# A nanobody against a TlpA family protein from Endozoicomonas

A tryptophan sits just ahead of the CGPC motif in our target, a TlpA disulfide reductase family protein from Endozoicomonas. With a nearby phenylalanine, it gives the binding site an aromatic face, bordered by loops carrying charged residues.

The target sequence: MTDTQGKGVFLKDDKGRWTVINIWAQWCGPCREEIPELNALASDGKIRILGYDFDDSQGKELIKKARNMGIRFPVVTQSPMVLLETRDPQVLPATMIVNPKGKLIEVLYGPQTKESLEDSVRVLMNKVDENG

The starting nanobody: QVQLVESGGGLVQAGDSLRVSCAGSGFRFRKFPMGWFRQAPGKEREFVASISVDGDTDYADSVRGRFTISRDNAESMMYLQMNSLKPEDTAVYYCAAFLLVLHGGRLTYEPVYWGQGTQVTVSS

In silico complex, binder last:
């Protein structure tokens, strides 16, 4: 898939990072409230953060919405739900946690914080290590 | 451009049936739960009925058993069959697209797109 700048984005990450995909909409108040936490997490560079507009907007409209939301992490233009073969979320905010091999591991609902996502990823990383 | 357009309103007698329709365009209709709301003169807009993406329905107590909501995703249409109409059902009927939002442990629906409404008048 690609981001709003046309840059290629792959769910599998060659740097071995876990990926958090934020499903948002401009009409969703708590989606807006969590964006600063996601920006802070993205700036650490340890966990990859991607955004996707639930309304499936494209082009200049998508760029404007993302700016108005205050998003400072890449926003993808193709549905991660389609690529991950999962249904569209029925509740927003929705957060999808993807491992470095590009596999969907967990979906969280409701606003997240930097700490809650760091904890969720850490727990999931430990489960993978224990199993193999 | 997103549009929701209602049709099928009119003047009927108490006890009659009427079907109103909502046509959606400019968005992915099947992706959204849909609903009907109504507003009587001098009153607040109130919930009437909803239908999920999977076809699950819910109704206001005042219309339960008399009204039936349905959808046709292939045609991007939603319908409200209104039976045993009462003068109290007189209102402008609006269709809406919405989604649930979770905030502070509470689920609320957010009406995201609205139609312009169709008038239903039930005379006694």
């Amino acid at each position: 898939m690609t981001d709003t700048q046309g840059k290629g984005v792959f769910l599998k990450d060659d740097k071995g990072r876990w990926t958090v995909i934020n499903i948002w909409a401009q009409w969703c108040g708590p989606c807006r409230e969590e964006i600063p936490e996601l920006n802070a997490l993205a700036s650490d560079g340890k966990i990859r953060i991607l955004g996707y507009d639930f309304d499936d907007s494209q082009g200049k409209e998508l760029i404007k919405k993302a700016r108005n939301m205050g998003i400072r992490f890449p926003v993808v233009t193709q549905s991660p739900m389609v690529l991950l073969e999962t249904r569209d979320p029925q509740v927003l905010p929705a957060t999808m946690i993807v491992n470095p091999k590009g596999k969907l591991i967990e979906v969280l609902y409701g606003p997240q914080t930097k700490e809650s996502l760091e904890d969720s990823v850490r727990v999931l990383m430990n489960k993978v290590d224990e199993n193999g | 451009q997103v549009q929701l357009v209602e049709s099928g309103g009119g003047l009927v007698q108490a006890g009659d049936s009427l079907r109103v329709s909502c046509a959606g365009s400019g968005f992915r209709f099947r992706k959204f739960p849909m609903g009907w709301f109504r507003q009587a003169p001098g009153k607040e807009r109130e919930f009437v009925a909803s239908i999920s993406v999977d076809g699950d329905t819910d109704y206001a107590d005042s219309v339960r058993g008399r009204f039936t909501i349905s959808r046709d995703n292939a045609e991007s249409m939603m319908y409200l069959q209104m039976n045993s109409l009462k003068p109290e059902d007189t209102a402008v009927y609006y269709c809406a697209a919405f989604l649930l939002v979770l905030h502070g442990g509470r689920l609320t629906y957010e009406p995201v797109y609205w139609g312009q409404g169709t008038q239903v008048t039930v005379s006694s």

Numbering is sequential along each chain, with no antibody scheme applied. All structures and effects on binding are computed, so they are plausible estimates and not measurements. Each design makes one replacement in the current lead, initially the starting nanobody.

## CDR3 near target P30 and L92

Binder V101->Y appears, in the prediction, to compromise binding severely. The valine rests against target P30, in a helix, whereas the tyrosine variant cannot be placed reliably on the target. A large ring may not fit there, and the valine stays.

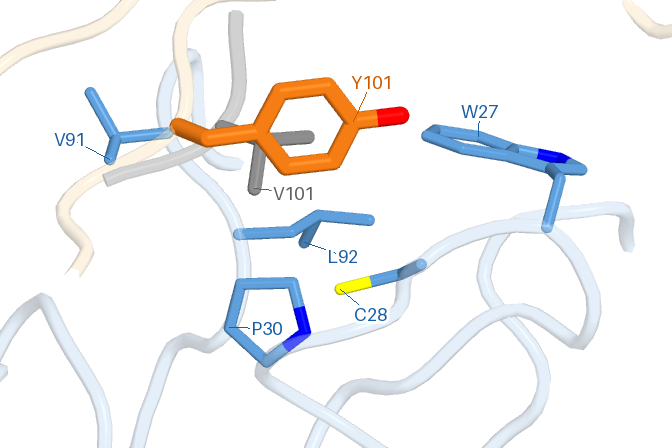
Binder V101->Y, with the old side chain gray, the new one orange, and target W27, C28, P30, V91 and L92 blue. Each close-up shows one of several predicted models, with close polar atoms joined by dashes; the text goes by what most predictions agree on, which may be fewer bonds.

Against the current lead, binder L102->S is predicted to bind much more strongly. Both residues make a main-chain hydrogen bond with target L92, but serine gives up leucine's packing against target Y109 and G110. Binder H103 also loses its hydrogen bond to target E33, and binder L107 leaves target V91. These losses do not explain the gain, though a smaller side chain might let the loop settle with less strain. This design becomes the current lead.

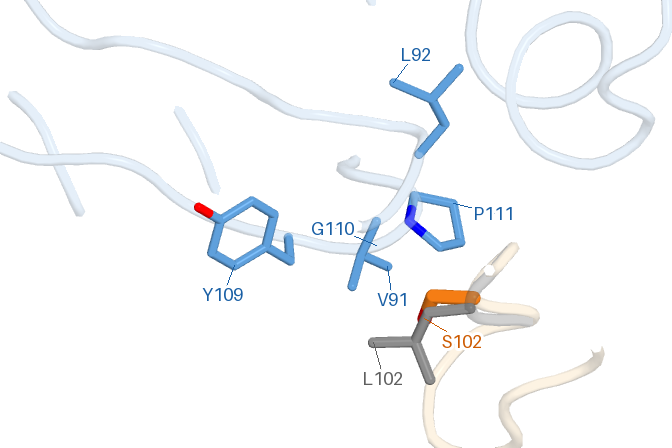
Binder L102->S beside target V91, L92, Y109, G110 and P111.

## CDR1, the aspartates and the aromatic face

The binder's R28->T variant is expected to hold the target more tightly than the current lead. Arginine's salt bridge with target D56 becomes a hydrogen bond from threonine. Meanwhile binder R30 gains a salt bridge with target D88, and binder F32 now reaches target W27. The shorter polar residue may let CDR1 seat better as a whole, and T28 is carried forward.

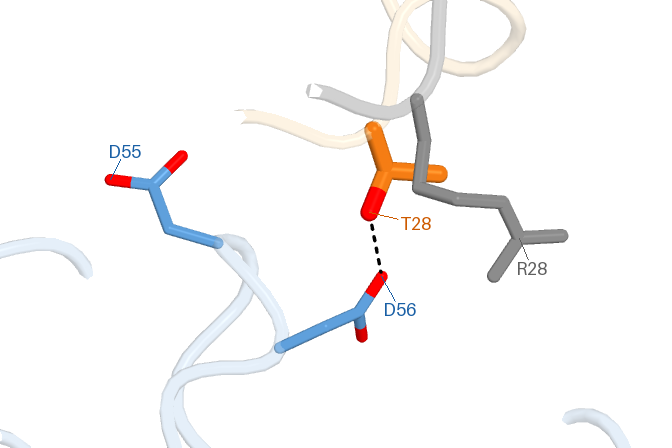
Binder R28->T beside target D55 and D56.

When binder F32->A is modeled, the complex is strongly destabilized. The phenylalanine lies against target W27 and F54, and with alanine no dependable arrangement of the complex emerges. A methyl group presumably cannot span those rings, so F32 remains.

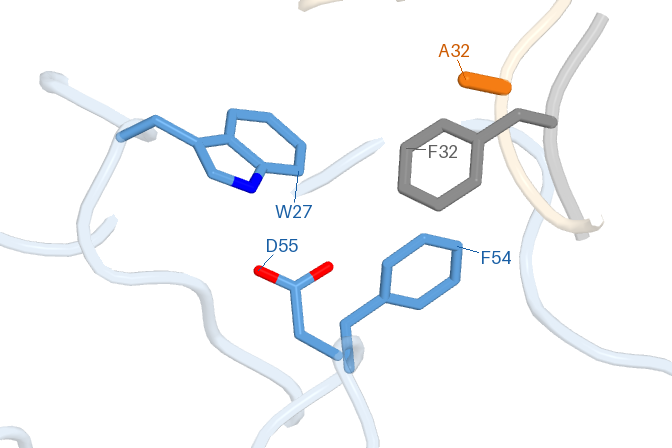
Binder F32->A with target W27, F54 and D55.

Binder F32->M appears to cut predicted binding sharply. Methionine keeps the contact with target W27 but loses target F54. Binder Y113 picks up packing against target W27, while binder L99 loses target Q90. A flexible hydrophobic chain seems a poor substitute for a flat ring, and the current lead is unchanged.

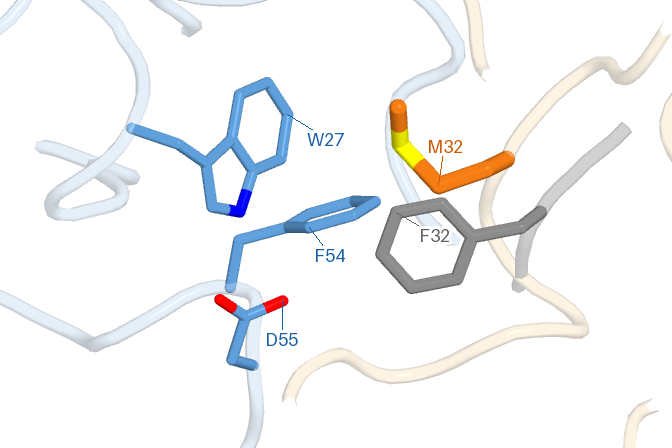
Binder F32->M with target W27, F54 and D55.

Set against the current lead, binder R30->H is about equivalent in computed binding. Arginine's salt bridge with target D88 gives way to a glancing contact from histidine. That bridge probably adds little, perhaps because binder K31 also pairs with the same aspartate. R30 is retained.

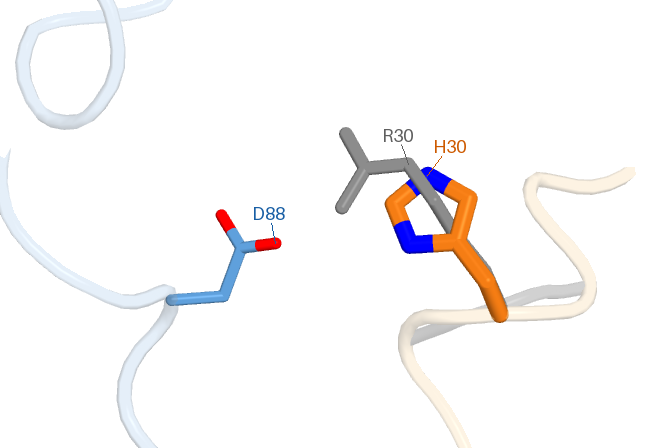
Binder R30->H next to target D88.

## Around target W27 and F54

The binder's V112->Y variant is predicted to bind far less tightly than the current lead. This CDR3 valine sits against target W27, and with tyrosine the nanobody's placement becomes uncertain. I suspect the space beside the tryptophan suits a compact side chain. V112 stays.

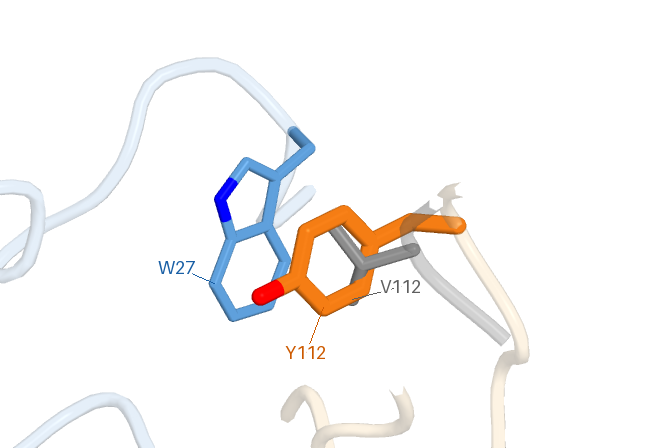
Binder V112->Y, laid onto the earlier design's pose, beside target W27.

Modeling binder K31->G greatly destabilizes the complex. This CDR1 lysine hydrogen-bonds to the backbone of target F54, lies against target F54 and D88, and forms salt bridges with target D56 and D88. The glycine variant finds no trustworthy binding position. Lysine's long hydrocarbon stem and positive tip seem well matched to this aromatic and acidic patch, and glycine may loosen the loop too. K31 is kept.

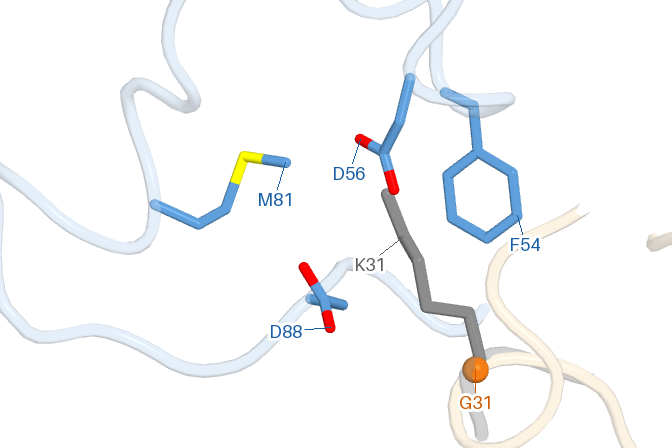
Binder K31->G, laid onto the earlier design's pose, with target F54, D56, M81 and D88.

## CDR3 along target V91 and L92

Binder L100->W appears neutral for predicted binding. Like leucine, tryptophan leans on target V91 and makes a main-chain hydrogen bond with target L92. The extra bulk seems to be accommodated without benefit, so the current lead stands.

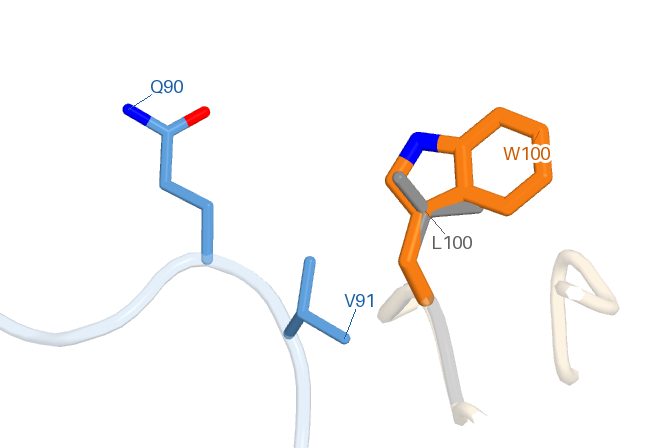
Binder L100->W beside target Q90 and V91.

Compared with the current lead, binder L100->M is computed to bind about equally well. The packing against target V91 and the backbone bond to target L92 both persist. Leucine, tryptophan and methionine all serve, which suggests that side-chain shape matters little here. L100 stays.

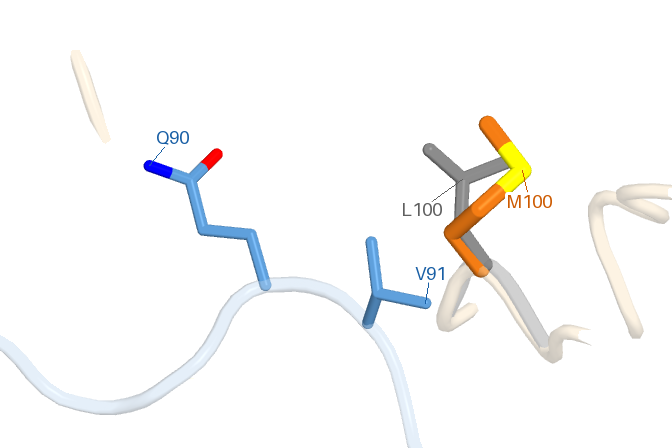
Binder L100->M beside target Q90 and V91.

The binder's S102->T variant is expected to bind much less tightly than the current lead. Threonine preserves the backbone bond to target L92 and adds packing against target V91 and Y109. As with leucine here, more contact accompanies a poorer result. The added methyl may crowd the paired backbones, although the contacts alone do not show this. Serine is retained.

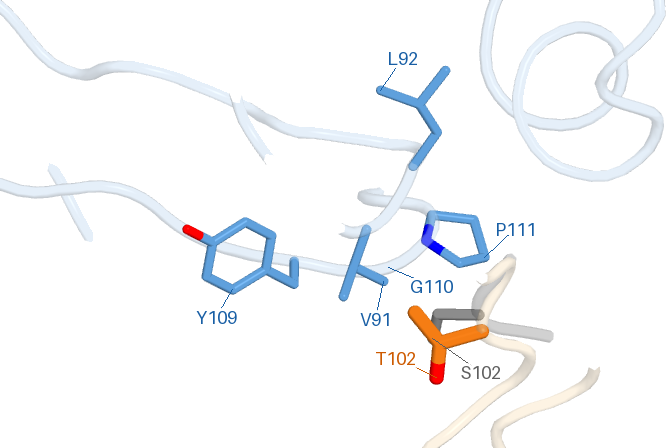
Binder S102->T with target V91, L92, Y109, G110 and P111.

## The polar borders

When binder Y113->F is modeled, the complex is much less stable. This CDR3 tyrosine hydrogen-bonds to target D55, while phenylalanine, lacking the hydroxyl, only grazes target W27. The hydroxyl thus seems important in the current lead, and Y113 stays.

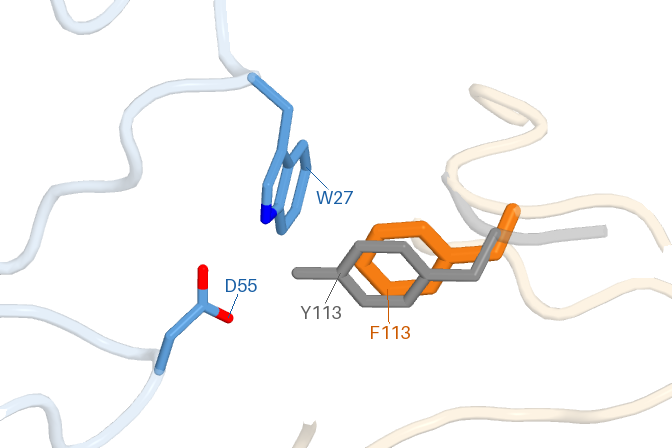
Binder Y113->F near target W27 and D55.

Binder V53->A appears to weaken binding in the prediction. This CDR2 valine only brushes target R87 and Q90, and alanine has no consistent contact at all. Binder L99 also loses its packing against target Q90, so the valine may help indirectly by supporting that part of the interface. It is kept.

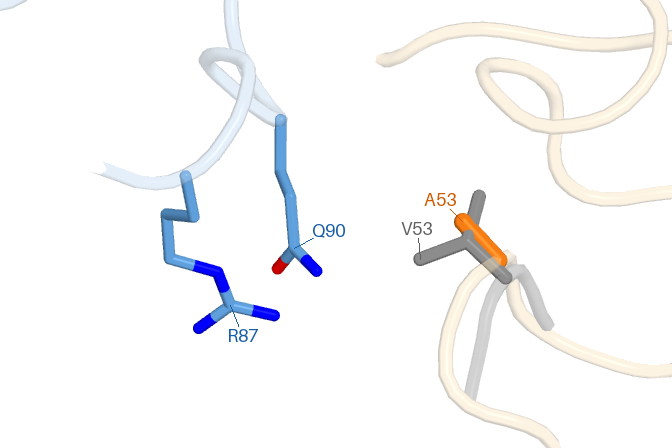
Binder V53->A near target R87 and Q90.

## The aromatic face and the adjoining loop

Relative to the current lead, binder F32->L is far weaker in predicted binding. Where phenylalanine engages target W27 and F54, leucine leaves the complex without a reliable geometry. Taken with alanine and methionine, this suggests that the position needs an aromatic ring's breadth. F32 remains.

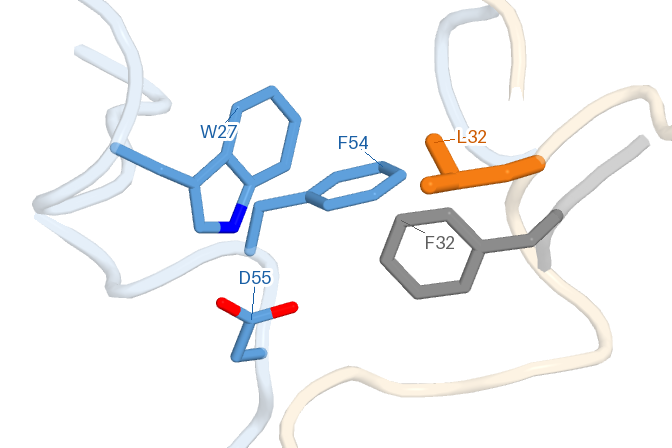
Binder F32->L with target W27, F54 and D55.

The binder's L99->F variant is predicted to bind more tightly than the current lead. This CDR3 leucine nestles among target W27, F54, Q90 and L92, and phenylalanine keeps those contacts while reaching target V91. The ring probably fills this largely hydrophobic hollow more completely. Binder Y113 loses its hydrogen bond to target D55, so that bond is apparently not essential in every context. This design becomes the current lead.

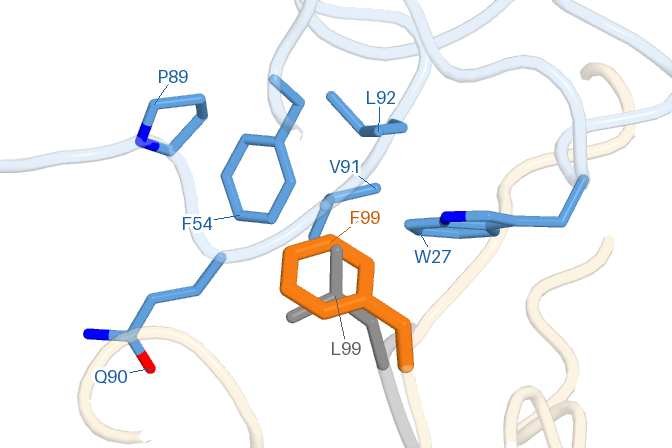
Binder L99->F among target W27, F54, P89, Q90, V91 and L92.

With binder S102->P modeled, the complex is destabilized. Proline has no amide hydrogen to donate, and the backbone bond to target L92 disappears as the ring settles against target P30, P93 and P111. Binder L107 regains target V91, while binder H103 loses target P30. The missing bond may contribute, but leucine and threonine keep it and still trail serine, so size is the likelier common factor. S102 stays.

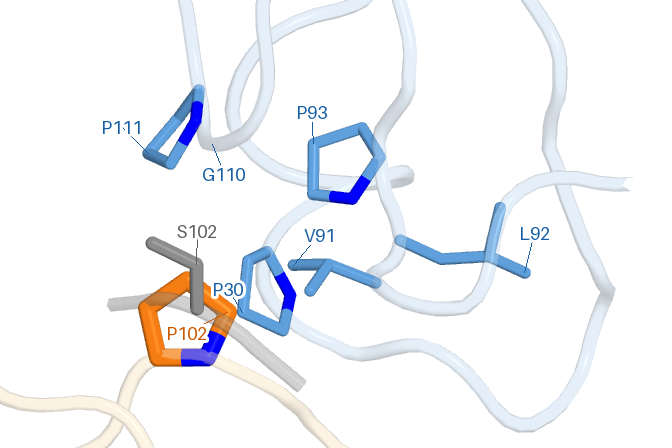
Binder S102->P with target P30, V91, L92, P93, G110 and P111.

## The whole interface

The best design combines L102->S, R28->T and L99->F. Its interface is modeled with confidence, and it is predicted to bind far better than the starting nanobody.

Its sequence: QVQLVESGGGLVQAGDSLRVSCAGSGFTFRKFPMGWFRQAPGKEREFVASISVDGDTDYADSVRGRFTISRDNAESMMYLQMNSLKPEDTAVYYCAAFFLVSHGGRLTYEPVYWGQGTQVTVSS

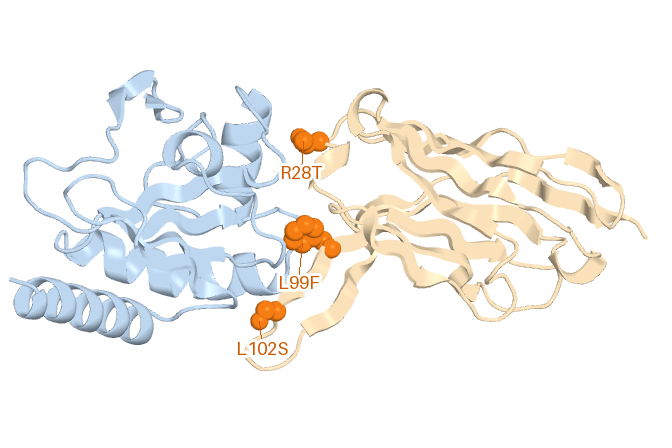
The final complex, with the target pale blue, the binder pale orange and the side chains that differ from the start as orange spheres.

The predictions favor a binder that meets target W27 and F54 with aromatic rings, supplied by phenylalanines at binder positions 32 and 99. Beside them, binder K31 links the backbone of target F54 with target D56 and D88, and threonine does better than arginine at binder position 28. CDR3 should pair its backbone with target L92 through positions 100 and 102, with a choice of hydrophobic residues at 100 and a small serine at 102. Valines are favored at binder positions 53, 101 and 112, while position 30 accepts arginine or histidine. Tyrosine is the safer choice at binder 113, although its hydrogen bond is absent from the final model.

On the binder, the predictions argue against swapping the ring at 32 for a nonaromatic side chain, trimming 31 or 53, putting tyrosine at 101 or 112, and enlarging 102 for the sake of extra contact.